# A nanobody against PTS mannose/fructose/sorbose transporter subunit IIB

The starting design is a nanobody (VHH) that sits against subunit IIB of a PTS mannose/fructose/sorbose transporter, using its CDR2 and CDR3 loops. All structures and binding outcomes here are computed predictions, and none has been measured in an experiment.

Target sequence: MSISFIRVDDRMIHGQTCTRWALEYPCDGLIAVNDKAAHTPVLKAAYKSASGKKTFVWTHEEWKEKSQKVMESKSRYFLITKDPISMAQILVDDKFEPGIKEVIIGPCNDRPGSIKLGNNQSITQEEAEALEKIMNAGYNVEFALLKEEAIGNWKKFRGQFGFK

Starting design: QLQLVESGGGLVQAGGSLRLSCTASGFTLTMGWFRQGPGKEREFVASIDLAYGITNYADSVKGRFTISRDNAKNTLYLQMNSLKSEDTAVYYCAASPYVRLFSATREDGYDYWGKGTRVTVSS

Numbering runs sequentially along each chain and follows no antibody scheme. Target residues are always labelled as such, and all others belong to the binder.

In CDR2, Y52 and I54 lie by the target's N-terminus and the loop around target P26. CDR3 runs along the strand containing target E102, with backbone hydrogen bonds from V99, L101, F102 and S103 to that strand and the loop before it. F102 reaches toward target W21 and I104, while R100, R106 and D108 meet a polar surface around target N140 and E142.

Each step mutates the template, meaning the best design so far.

## The CDR3 core and the N-terminal patch

Step 1, F102Y+S103R, gives a large predicted loss. In the template, F102 nestles among target W21, I104, E142, A144 and K147, and S103 hydrogen-bonds to target E102 and N140. The variant cannot be placed reliably on the target. A hydroxyl in a partly nonpolar pocket or a long arginine in place of a small serine could each be responsible, and this step cannot separate them.

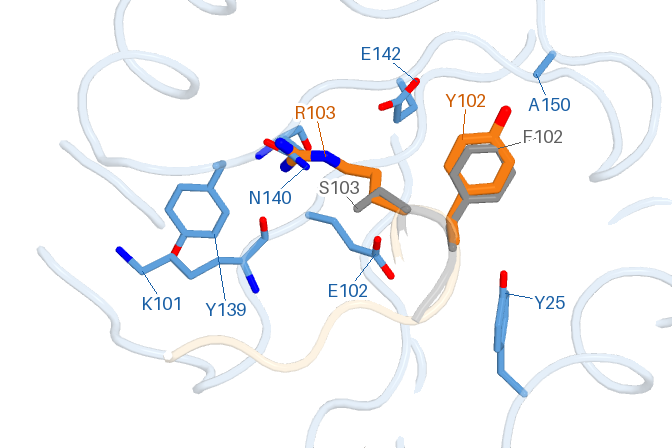
F102Y+S103R laid onto the template's pose, with old side chains in gray, new ones in orange and target residues, including E102, N140 and E142, in blue. Here and below, any dashes link polar atoms that lie close in one sampled model; the description keeps to bonds found in a majority of the models.

In step 2, Y52F, predicted binding is improved. The tyrosine hydrogen-bonds to the backbone of target M1 and I3. Phenylalanine gives up those bonds but keeps the ring against target M1, S4, P26 and R76. Elsewhere, R100 and F102 gain contact with target E102, F102 also reaches target A150, and D108 loses its hydrogen bond to target N153. The ring seems to be what matters, and the hydroxyl may not repay the cost of leaving water. Y52F is carried forward.

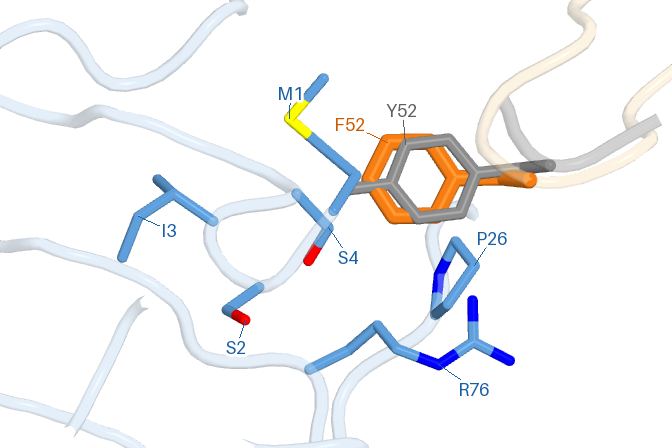
Y52F beside target M1, I3, S4, P26 and R76.

With L101Y in step 3, the modelled interaction gets much weaker. Leucine rests against target Y25 while its backbone bonds to target E102, and the tyrosine variant has no dependable pose. The larger ring may be hard to accommodate in the loop as it stands, though there are no new contacts to confirm this.

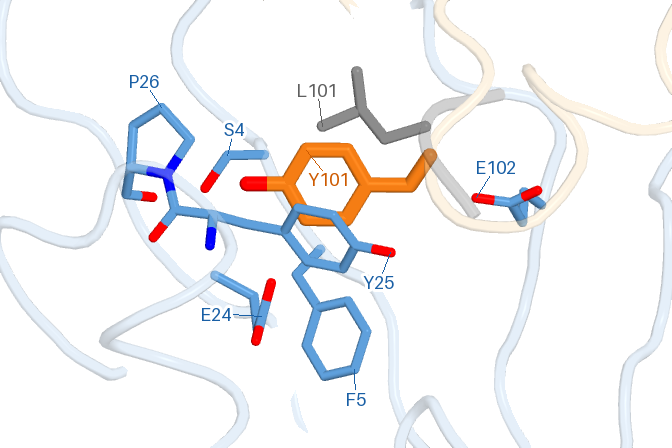
L101Y superposed on the template's pose, near target S4, Y25 and E102.

Step 4, L101I+R106Y, is predicted to be neutral. Isoleucine keeps leucine's contacts with target Y25 and E102, while Y106 only grazes target E142, where arginine forms a salt bridge. S103 trades its hydrogen bond to target N140 for simple contact, and R100 and F102 no longer press against target E102. The salt bridge appears dispensable, unless the mutations offset each other. Neither is kept.

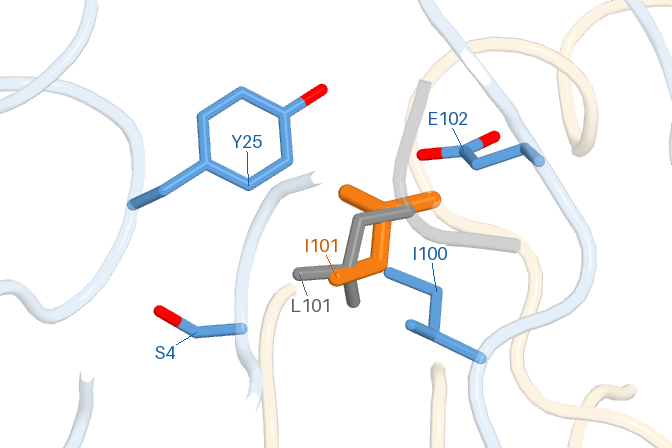
L101I with target S4, Y25, I100 and E102.

Step 5 makes F52G, and predicted binding is sharply reduced. Glycine removes the ring that lies among target M1, S4, P26 and R76, and the complex no longer takes a convincing arrangement. Together with step 2, this suggests that the ring anchors CDR2, although glycine may also loosen the loop.

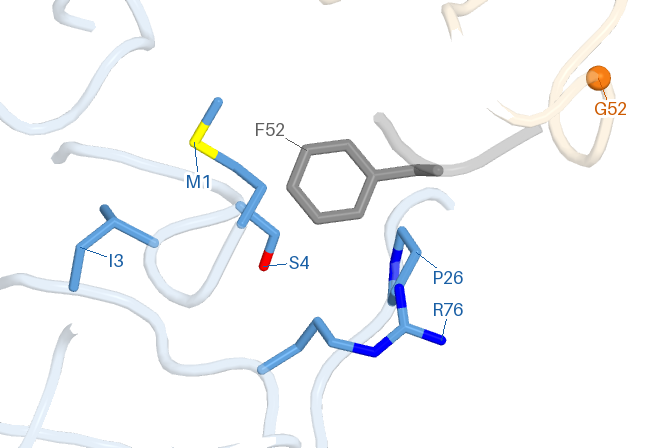
F52G laid onto the template's pose, with target M1, S4, P26 and R76.

## The polar surface and the flanks of CDR3

S103T, in step 6, is predicted to be strongly deleterious. Serine bonds to target E102 through both backbone and side chain, and also to target N140. With threonine, the binder's placement becomes uncertain. Since the hydroxyl is retained, the likely problem is the added methyl group, which could crowd the site or turn the hydroxyl away from its partners.

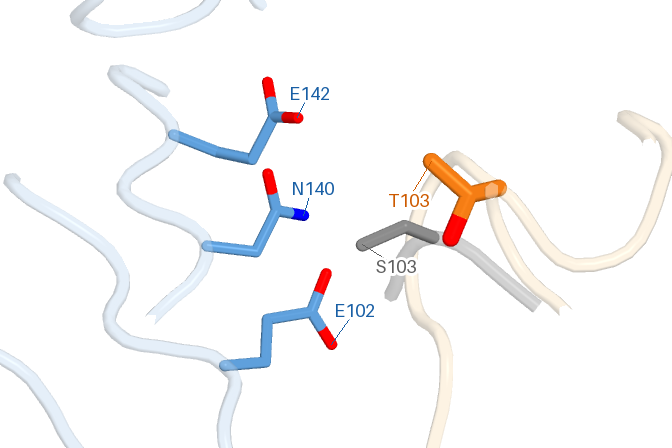
S103T next to target E102, N140 and E142.

Step 7, S103D, also brings a large predicted loss. No trustworthy pose emerges to replace serine's hydrogen bonds. Aspartate normally cannot donate a side-chain hydrogen bond, and it would put a negative charge near target E102 and E142, so repulsion is a plausible cause.

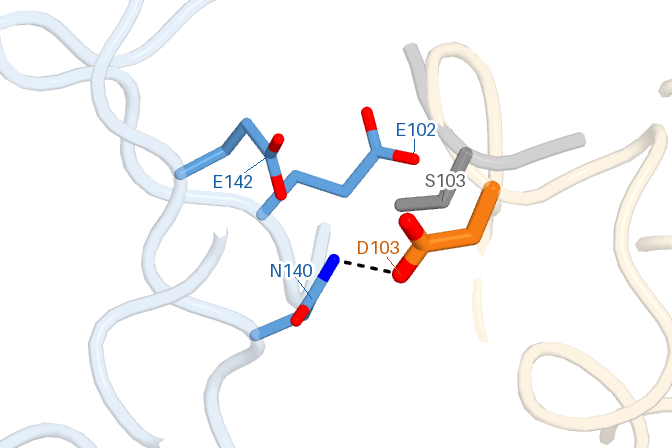
S103D next to target E102, N140 and E142.

In step 8, R100M makes the modelled interaction much weaker. Arginine hydrogen-bonds to the backbone of target K101 and G138 and lies along target K101, E102 and N140. Methionine merely brushes target E102 and N140. S103 gains contact with target N140, but D108 loses its backbone bond to that residue and F102 loses its packing against target E102. Methionine offers length without a guanidinium group, which suggests that arginine's polar tip holds this part of the loop down.

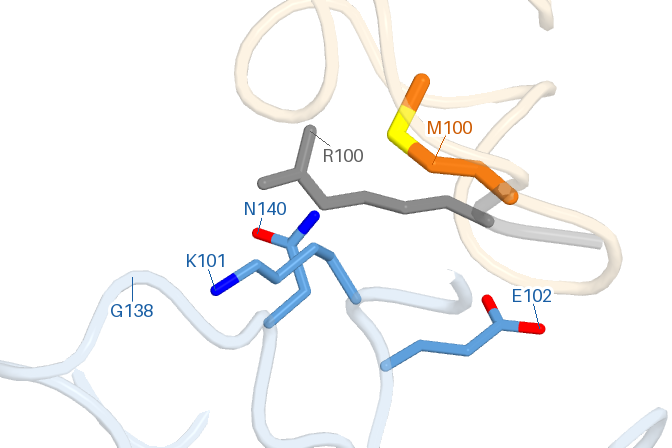
R100M among target K101, E102, G138 and N140.

Step 9 combines Y98D+D108S, and predicted binding is greatly reduced. In the template, Y98 leans on target K101, while D108 makes a backbone bond to target N140 and sits near the like charge of target E142. The variant has no well-defined position. Both mutations look reasonable by charge alone, adding an acid near a lysine and removing one near a glutamate. Losing the aromatic surface may outweigh that, but neither mutation is tested separately.

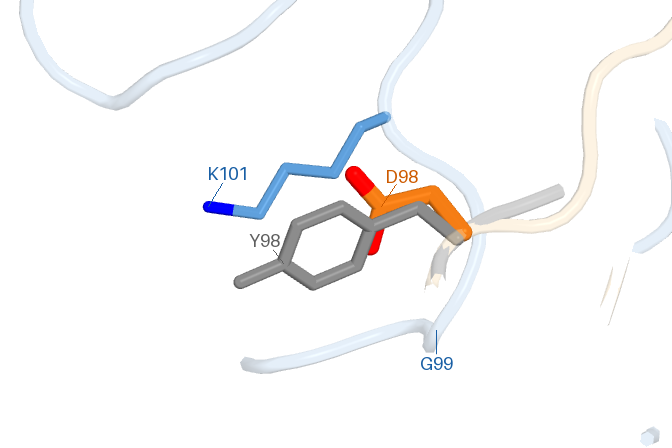
Y98D superposed on the template's pose, with target G99 and K101.

Step 10, E107P, leaves predicted binding essentially unchanged. Neither glutamate nor proline makes lasting contact with the target, and the loop apparently tolerates proline's restricted backbone here. The template keeps E107.

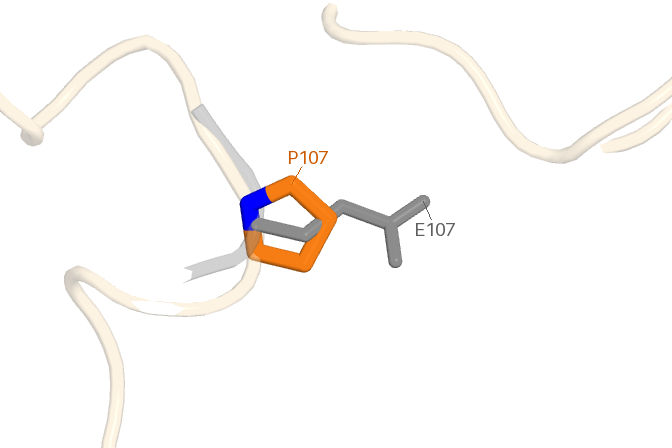
E107P, with no target residue close enough to be drawn.

Step 11, R100L+S103G, is predicted to be highly deleterious. Leucine loses arginine's bonds to the target backbone and only skims target E102. Glycine keeps the backbone bond to target E102 but has no hydroxyl to offer. L101 gains contact with target F5 and E102, while the backbone bonds from V99 to target K101 and from D108 to target N140 disappear, as does F102's packing against target E102. Both positions are sensitive to single mutations, so either could contribute.

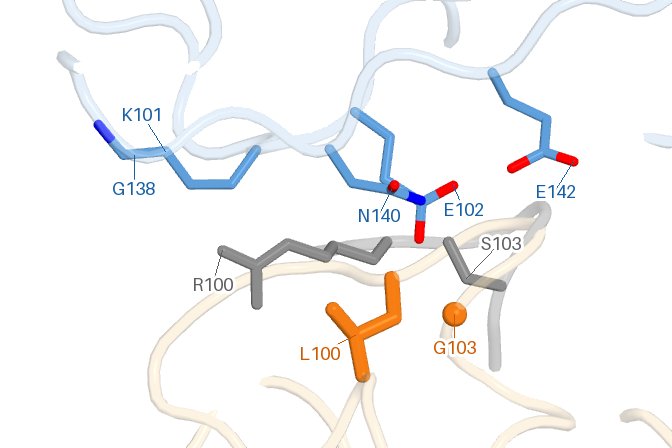
R100L+S103G with target K101, E102, G138, N140 and E142.

## The surface around target W21 and Y25, and the rim

I54L, in step 12, yields no appreciable predicted gain or loss. Both isomers touch target P26, so this contact seems indifferent to where the side chain branches. The template keeps I54.

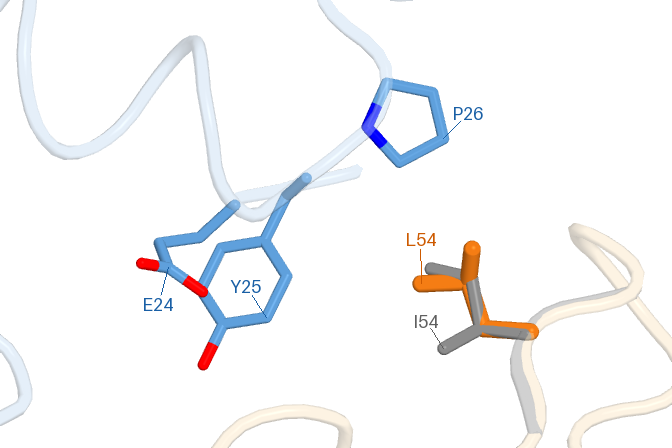
I54L beside target E24, Y25 and P26.

Step 13, F102I, produces a large predicted loss. Phenylalanine contacts target W21, E102, I104, E142, A144, K147 and A150, whereas the isoleucine variant cannot be positioned with confidence. Hydrophobicity alone appears insufficient, as a shorter, branched side chain probably cannot fill the space that a flat ring occupies.

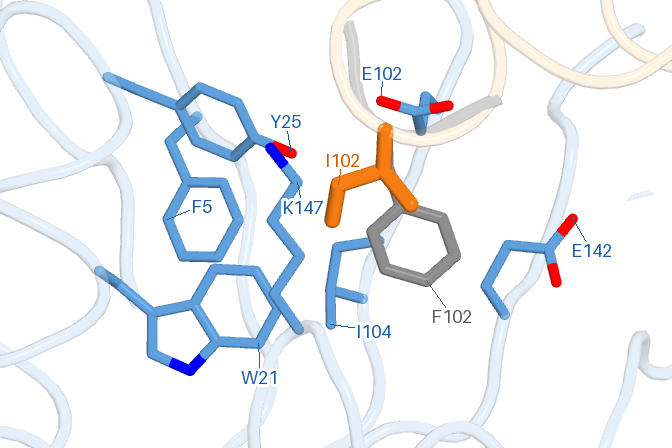
F102I laid onto the template's pose, with target W21, I104, E142 and K147.

In step 14, L101Y+E107P, the modelled interaction gets stronger. Y101 keeps leucine's contact with target Y25 and its backbone bond to target E102. It adds packing against target I100 and E102 and a hydrogen bond to the backbone of target S4. Position 107 still makes no stable contact. Elsewhere, L29 meets target M1, Y98 meets target G99, and S103 settles against target N140. I54 leaves target P26, and R100 loses its contact with target N140 and its bond to the backbone of target K101.

On the same template, L101Y alone is a large predicted loss and E107P alone is neutral, so the gain belongs to the pair. Proline may shape CDR3 so that the tyrosine fits, but the contacts do not show how. Both mutations are carried forward.

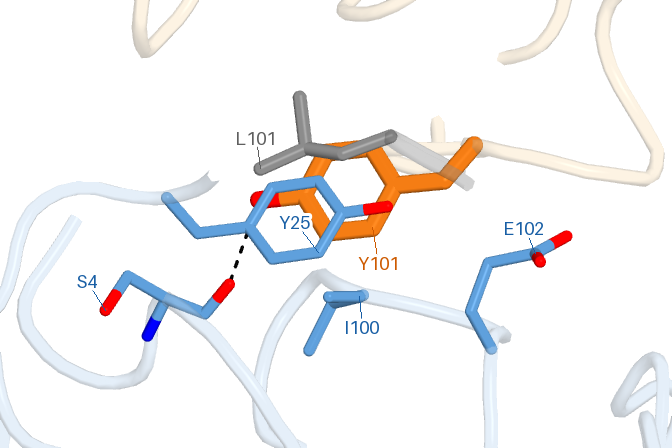
L101Y with target S4, Y25, I100 and E102.

Step 15 makes L29V+R106K, and predicted binding is much reduced. In the template, L29 in CDR1 touches target M1, and R106 forms a hydrogen bond to target N140 and a salt bridge with target E142. The variant finds no reliable pose. Both replacements are shorter and might fall short of their partners. However, step 4 tolerates losing the salt bridge, so that alone is an unconvincing explanation, and the cause remains unresolved.

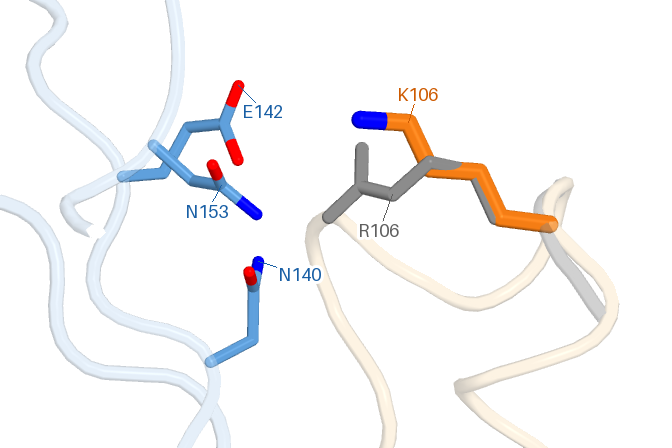
R106K superposed on the template's pose, near target N140, E142 and N153.

## The whole interface

The best design is Y52F+L101Y+E107P, with a confidently modelled interface and a large predicted gain over the start.

Final design: QLQLVESGGGLVQAGGSLRLSCTASGFTLTMGWFRQGPGKEREFVASIDLAFGITNYADSVKGRFTISRDNAKNTLYLQMNSLKSEDTAVYYCAASPYVRYFSATRPDGYDYWGKGTRVTVSS

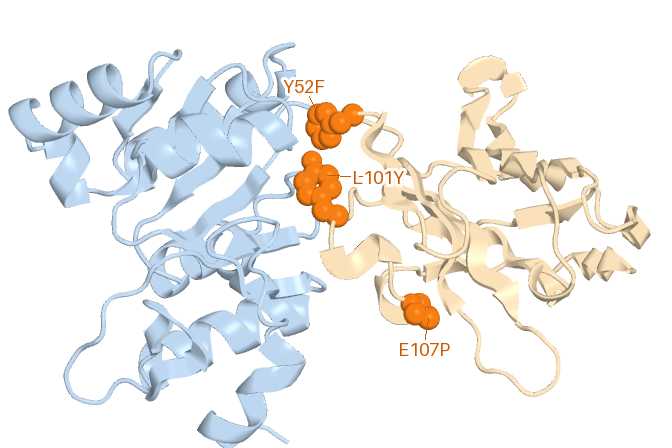
The final complex, with the target in pale blue, the binder in pale orange and the side chains that differ from the start as orange spheres.

The predictions favor a CDR3 that hydrogen-bonds through its backbone to target G99, K101 and E102, supported by aromatic anchors. Phenylalanine is preferred at 102, against target W21 and I104, and at 52, between the target's N-terminus and target P26. On the polar side, they favor arginine at 100 to reach the backbone of target G138, and serine at 103 as a small, unbranched hydrogen-bond donor to target E102.

Position 101 suits a hydrophobic side chain against target Y25, with tyrosine favored only alongside P107. Position 54 accepts either isoleucine or leucine. L29, Y98, R106 and D108 are sensible to retain, the last forming a salt bridge with target K155 in the final model, although they are only ever mutated in pairs.

The predictions argue against removing the ring at 52 or 102, putting a nonpolar side chain at 100, and adding branching or charge at 103.